Client: How does a small helical binder hold on to a surface where exposed hydrophobic side chains lie among charged ones? The target is the CobW C-terminal domain of human zinc-regulated GTPase metalloprotein activator 1B.

Target sequence: IVTITFEVPGNAKEEHLNMFIQNLLWEKNVRNKDNHCMEVIRLKGLVSIKDKSQQVIVQGVHELYDLEETPVSWKDDTERTNRLVLLGRNLDKDILKQLFIATV

Starting binder: QSELEALLLPELRPLAYRLAPKFAARMAAMAASGSESASDRNFGRILRRFRRVTRRYFPDEFPQ

Consultant: It must cover the greasy groups while leaving the charges a partner or access to water. All structures and outcomes here are computed, and none is measured. The binder's first helix lies along target Val61 and Leu64, reaching Asp66 and Glu68. Its second meets target Trp26 and the stretch from His62 to Tyr65. This design is our initial baseline.

Client: What do the binder mutations Glu3Asn, Ala38Pro and Ile46Gln do?

Consultant: They are predicted to be neutral, so the baseline stays. In the second helix, Gln46 rests against target Trp26 and Tyr65 as isoleucine does, adding a hydrogen bond to Tyr65. Neither Asn3 nor Pro38 makes lasting contact.

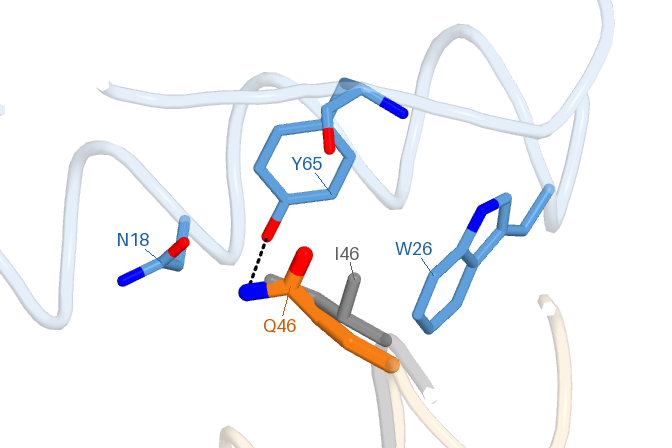
Ile46Gln near target Trp26 and Tyr65, with the old side chain gray, the new one orange and target residues blue. In every panel, a dashed line is a polar contact in that particular model; the description keeps to bonds found in a majority of the models.

Client: And just Ala38Pro with Ile46Gln?

Consultant: The ranking holds level again, and neither is kept. Gln46 retains its aromatic neighbours, this time without the hydrogen bond. Leaving out Glu3Asn makes no evident difference to the outcome.

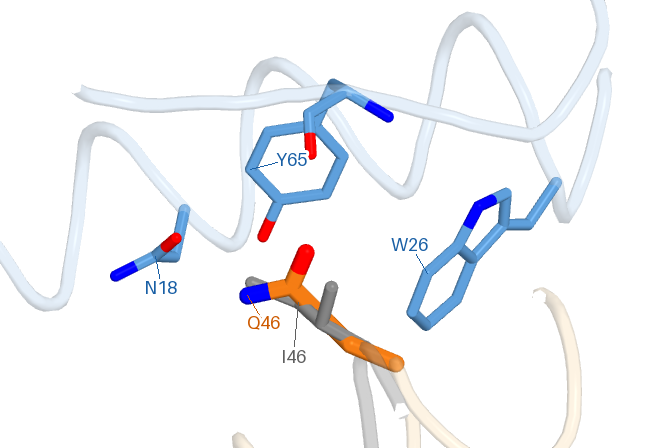
Ile46Gln beside target Asn18, Trp26 and Tyr65.

Client: What about Glu11Ala, Arg18His and Ile46Gln?

Consultant: This step is predicted to boost binding and becomes the baseline. In the first helix, Ala11 gives up a salt bridge to target Arg42 but still touches Val61. His18 replaces arginine's links to target Gln59 and Glu68 with hydrogen bonds to Asp66 and Glu68. Gln46 bonds to the backbone of target Tyr65. Since Ile46Gln also appears in neutral steps, the first-helix mutations may matter more, though neither is isolated.

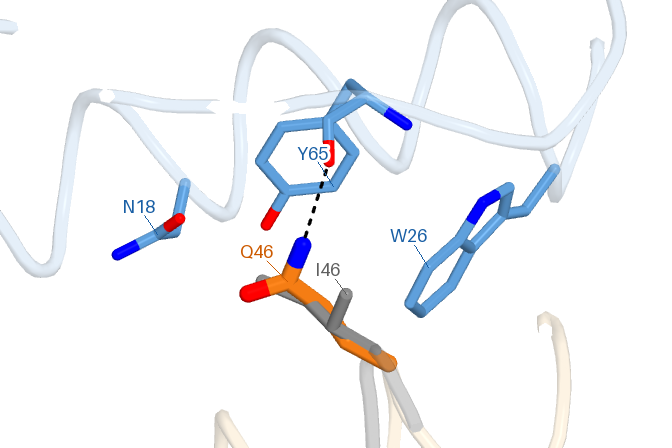
Ile46Gln with target Trp26 and Tyr65.

Client: From there, Leu8Asp, Ala29Glu and Ala38Pro?

Consultant: Computed binding hardly moves, and the baseline stands. In the binder's opening loop, Asp8 trades leucine's contact with target Ile41 for a salt bridge to Arg42 and a hydrogen bond to His62, so polar gains may offset lost packing. Glu29 has no stable partner, and Pro38 only grazes target Glu15.

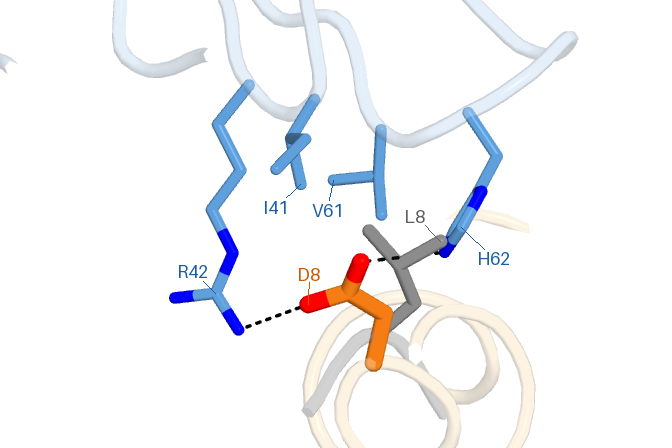
Leu8Asp among target Ile41, Arg42, Val61 and His62.

Client: How do Gln46Trp and Val53Met fare?

Consultant: The pair underperforms in silico and is dropped. Trp46 keeps glutamine's contacts, and Met53, in the second helix, adds target Glu63 to valine's His62 and Leu64. However, binder Leu8 and Leu12 both lose target His62, suggesting that the larger side chains disturb the surrounding fit.

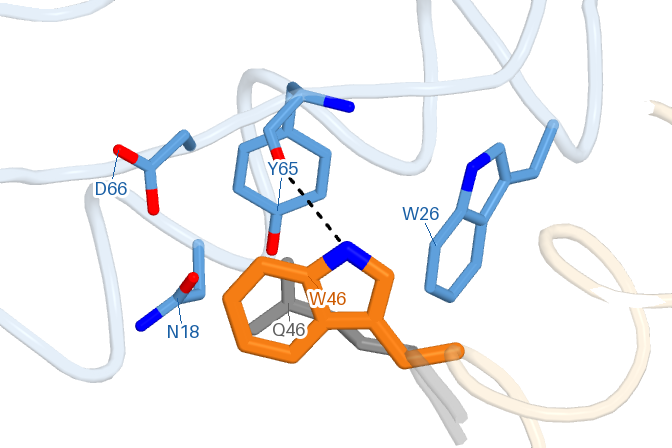
Gln46Trp near target Trp26, Tyr65 and Asp66.

Client: Leu8Asn, Arg52His and Val53Leu?

Consultant: That design ranks lower, so it is set aside. Asn8 loses target Ile41, and Leu53 shifts from target His62 to Glu63 while keeping Leu64. Binder Gln46 also loses its backbone hydrogen bond. Position 52 is unengaged before and after, so the other two mutations are the likelier causes.

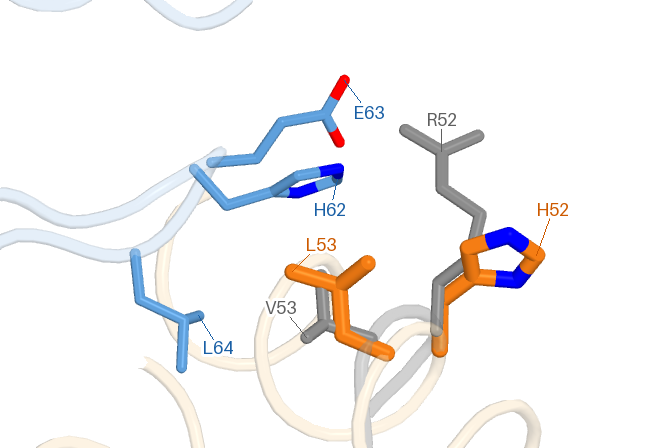
Val53Leu and Arg52His by target His62, Glu63 and Leu64.

Client: What happens with Arg45Ser and Val53Ile?

Consultant: The predicted effect is neutral, leaving the baseline unchanged. Ile53, branched near the backbone like valine, preserves the contacts with target His62 and Leu64. In the same helix, Ser45 still meets target Trp26 but lacks arginine's hydrogen bond to Gln22.

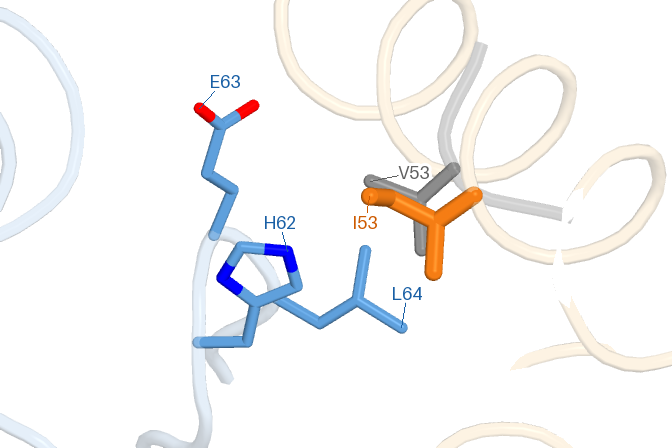
Val53Ile by target His62, Glu63 and Leu64.

Client: And Asn42Ser, Arg45Thr and Val53Phe?

Consultant: Computed binding goes down sharply, and all are discarded. Ser42 loses asparagine's hydrogen bonds to target Asn18 and Gln22, and Thr45 also lets go of Gln22. Phe53 keeps valine's partners, but binder Leu12 comes off target Leu64. Lost hydrogen bonds and crowding by the ring could both contribute.

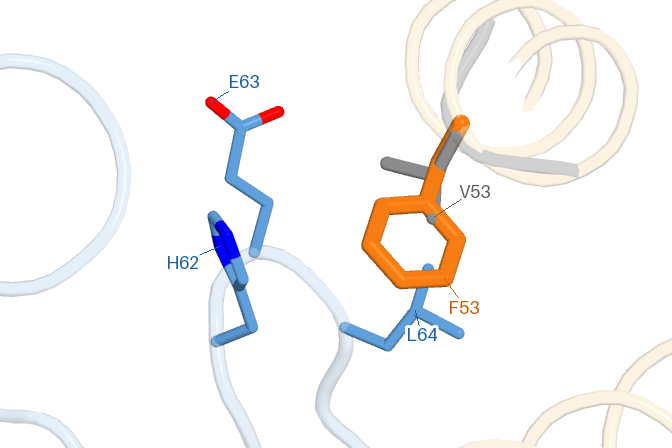
Val53Phe by target His62, Glu63 and Leu64.

Client: What of Leu4Asp with Lys22His?

Consultant: They are predicted to be deleterious and are not kept. In the opening loop, Asp4 exchanges packing against target Ile41 for a salt bridge to Arg89, but sits near the negative Glu39. In the first helix, lysine's salt bridges to target Asp66 and Glu68 and its bond to the Leu67 backbone disappear. His22, shorter and mostly uncharged, only brushes Glu68.

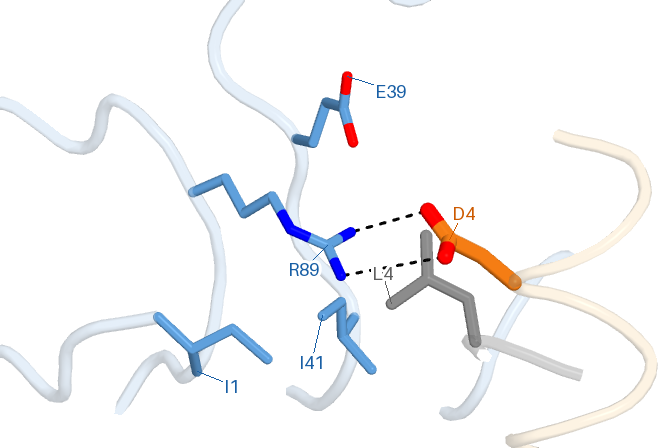
Leu4Asp near target Glu39, Ile41 and Arg89.

Client: Gln46Val and Phe50Ser?

Consultant: This step is predicted to diminish binding, so the baseline remains. Val46 still touches target Trp26 and Tyr65, but its side chain cannot hydrogen bond. A turn along the helix, Ser50 scarcely reaches target Leu64, which phenylalanine covers, probably leaving hydrophobic surface exposed.

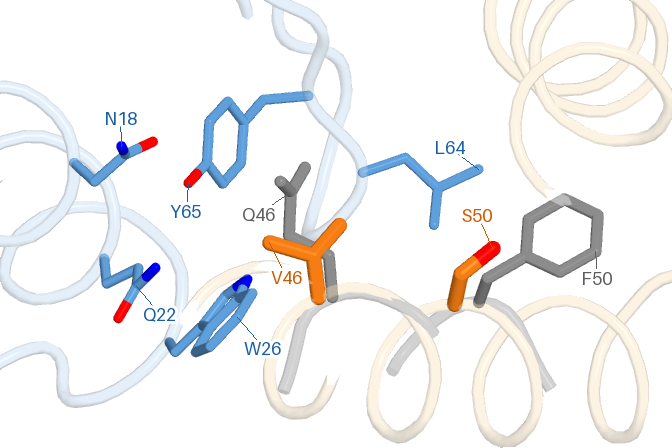
Gln46Val and Phe50Ser with target Trp26, Leu64 and Tyr65.

Client: How about Ala25Val, Arg45Lys and Arg52Glu?

Consultant: The design ranks about level and is not adopted. Lys45 keeps arginine's contact with target Trp26 without the bond to Gln22. Positions 25 and 52 have no lasting partner either way, which may explain why even a charge reversal is tolerated.

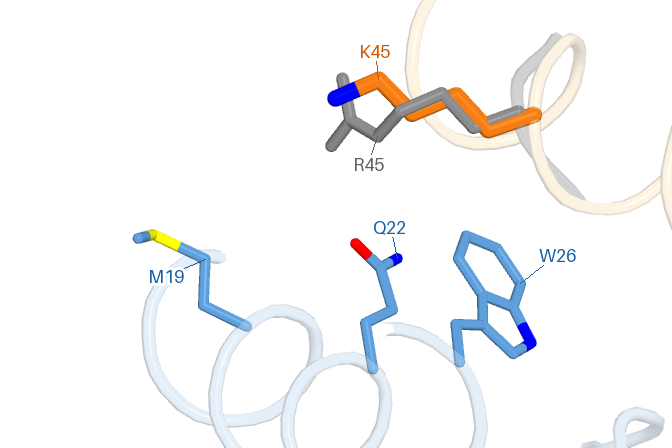
Arg45Lys near target Met19, Gln22 and Trp26.

Client: And Glu3Asn, Leu7Gly and Arg45Lys?

Consultant: This combination ranks slightly higher and becomes the baseline. Lys45 again lies against target Trp26, Asn3 stays free, and Gly7 loses a faint contact with target Ile1. The contacts do not explain the small gain.

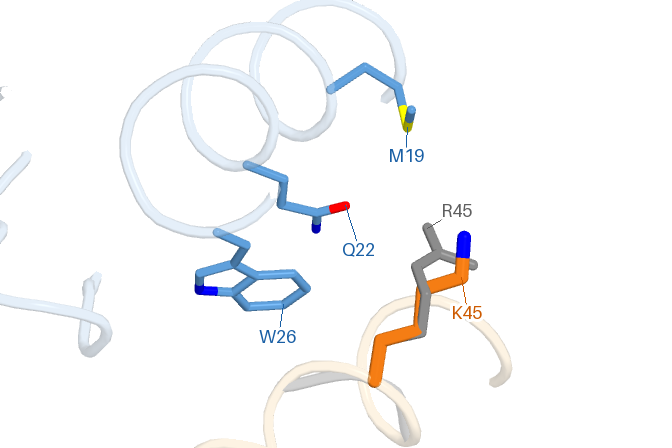
Arg45Lys beside target Gln22 and Trp26.

Client: What do Met27Glu and Ala38Pro do on that baseline?

Consultant: The design outperforms it in silico, and both mutations carry forward. Neither position holds the target before or after, so any effect is presumably indirect. Elsewhere, binder Glu5 gains packing against target Ile41 and a salt bridge to Arg89, though close to Glu39. Ala38Pro also occurs in neutral steps and cannot take the credit alone.

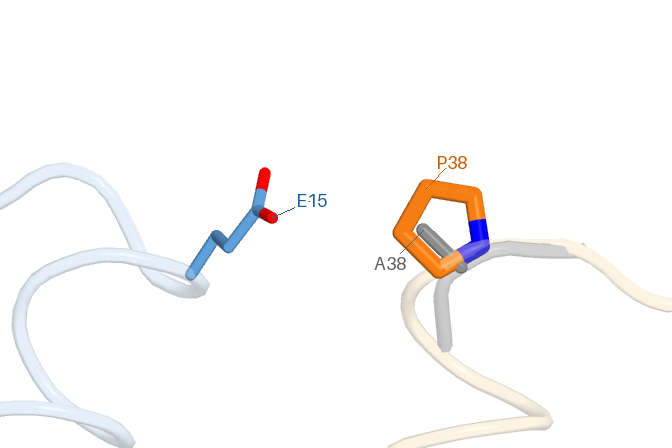
Ala38Pro with target Glu15.

Client: Gln1Lys, Leu19His and Gln46Phe?

Consultant: Computed binding goes down steeply, and the baseline is retained. In the first helix, His19 gains a hydrogen bond to the backbone of target Tyr65 but loses leucine's contact with Leu64. Phe46 keeps the aromatic neighbours while forfeiting glutamine's bond to that backbone. Lys1 merely skims target Glu39 and Arg89. Swapping polar and hydrophobic roles at 19 and 46 plausibly spoils the fit.

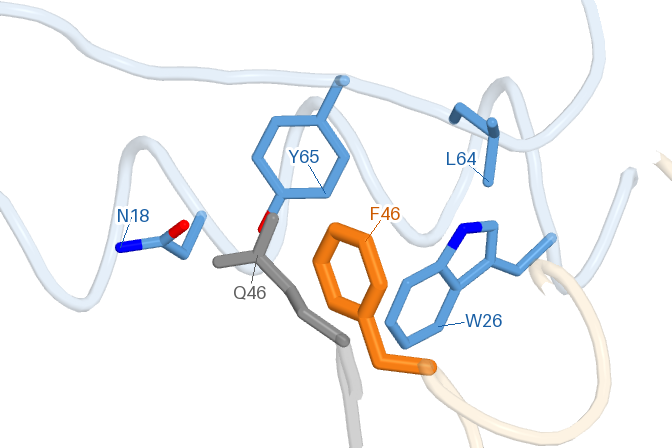
Gln46Phe among target Trp26, Leu64 and Tyr65.

Client: Which design is best overall?

Consultant: The one carrying Glu3Asn, Leu7Gly, Glu11Ala, Arg18His, Met27Glu, Ala38Pro, Arg45Lys and Ile46Gln. It ranks far higher than the start, with a confidently predicted interface.

Final binder: QSNLEAGLLPALRPLAYHLAPKFAAREAAMAASGSESPSDRNFGKQLRRFRRVTRRYFPDEFPQ

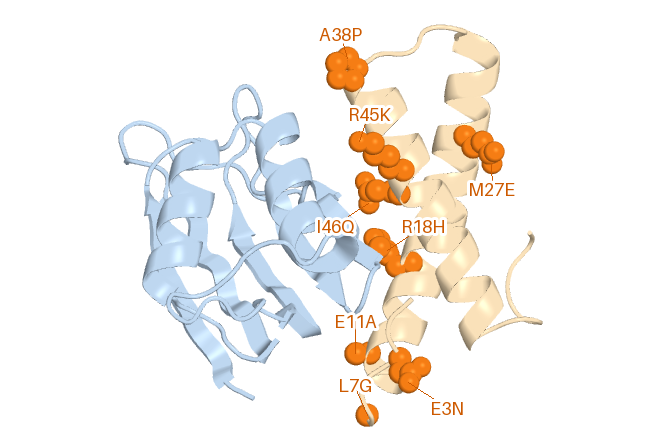
The final complex, with the target pale blue, the binder pale orange and side chains that differ from the start as orange spheres.

Client: So what does this target want from a binder?

Consultant: The predictions favor a hydrophobic centre, with binder Leu12, Leu15, Leu19, Phe50 and Val53 around target Leu64. At its edges, they favor Lys22 and a hydrogen-bonding His18 facing the acidic strand that carries target Asp66 and Glu68, Asn42 pairing with target Asn18 and Gln22, and Arg49 bridging to target Glu63. Binder Lys45 and Gln46 cover target Trp26, with glutamine also reaching the Tyr65 backbone. Position 53 seems to suit valine or isoleucine.

They disfavor designs with leucine, methionine or phenylalanine at 53, aromatic rings at 46, polar residues at 19 or 50, or shorter replacements for Lys22 and Asn42. Because those mutations come in combinations, each individual warning remains an inference.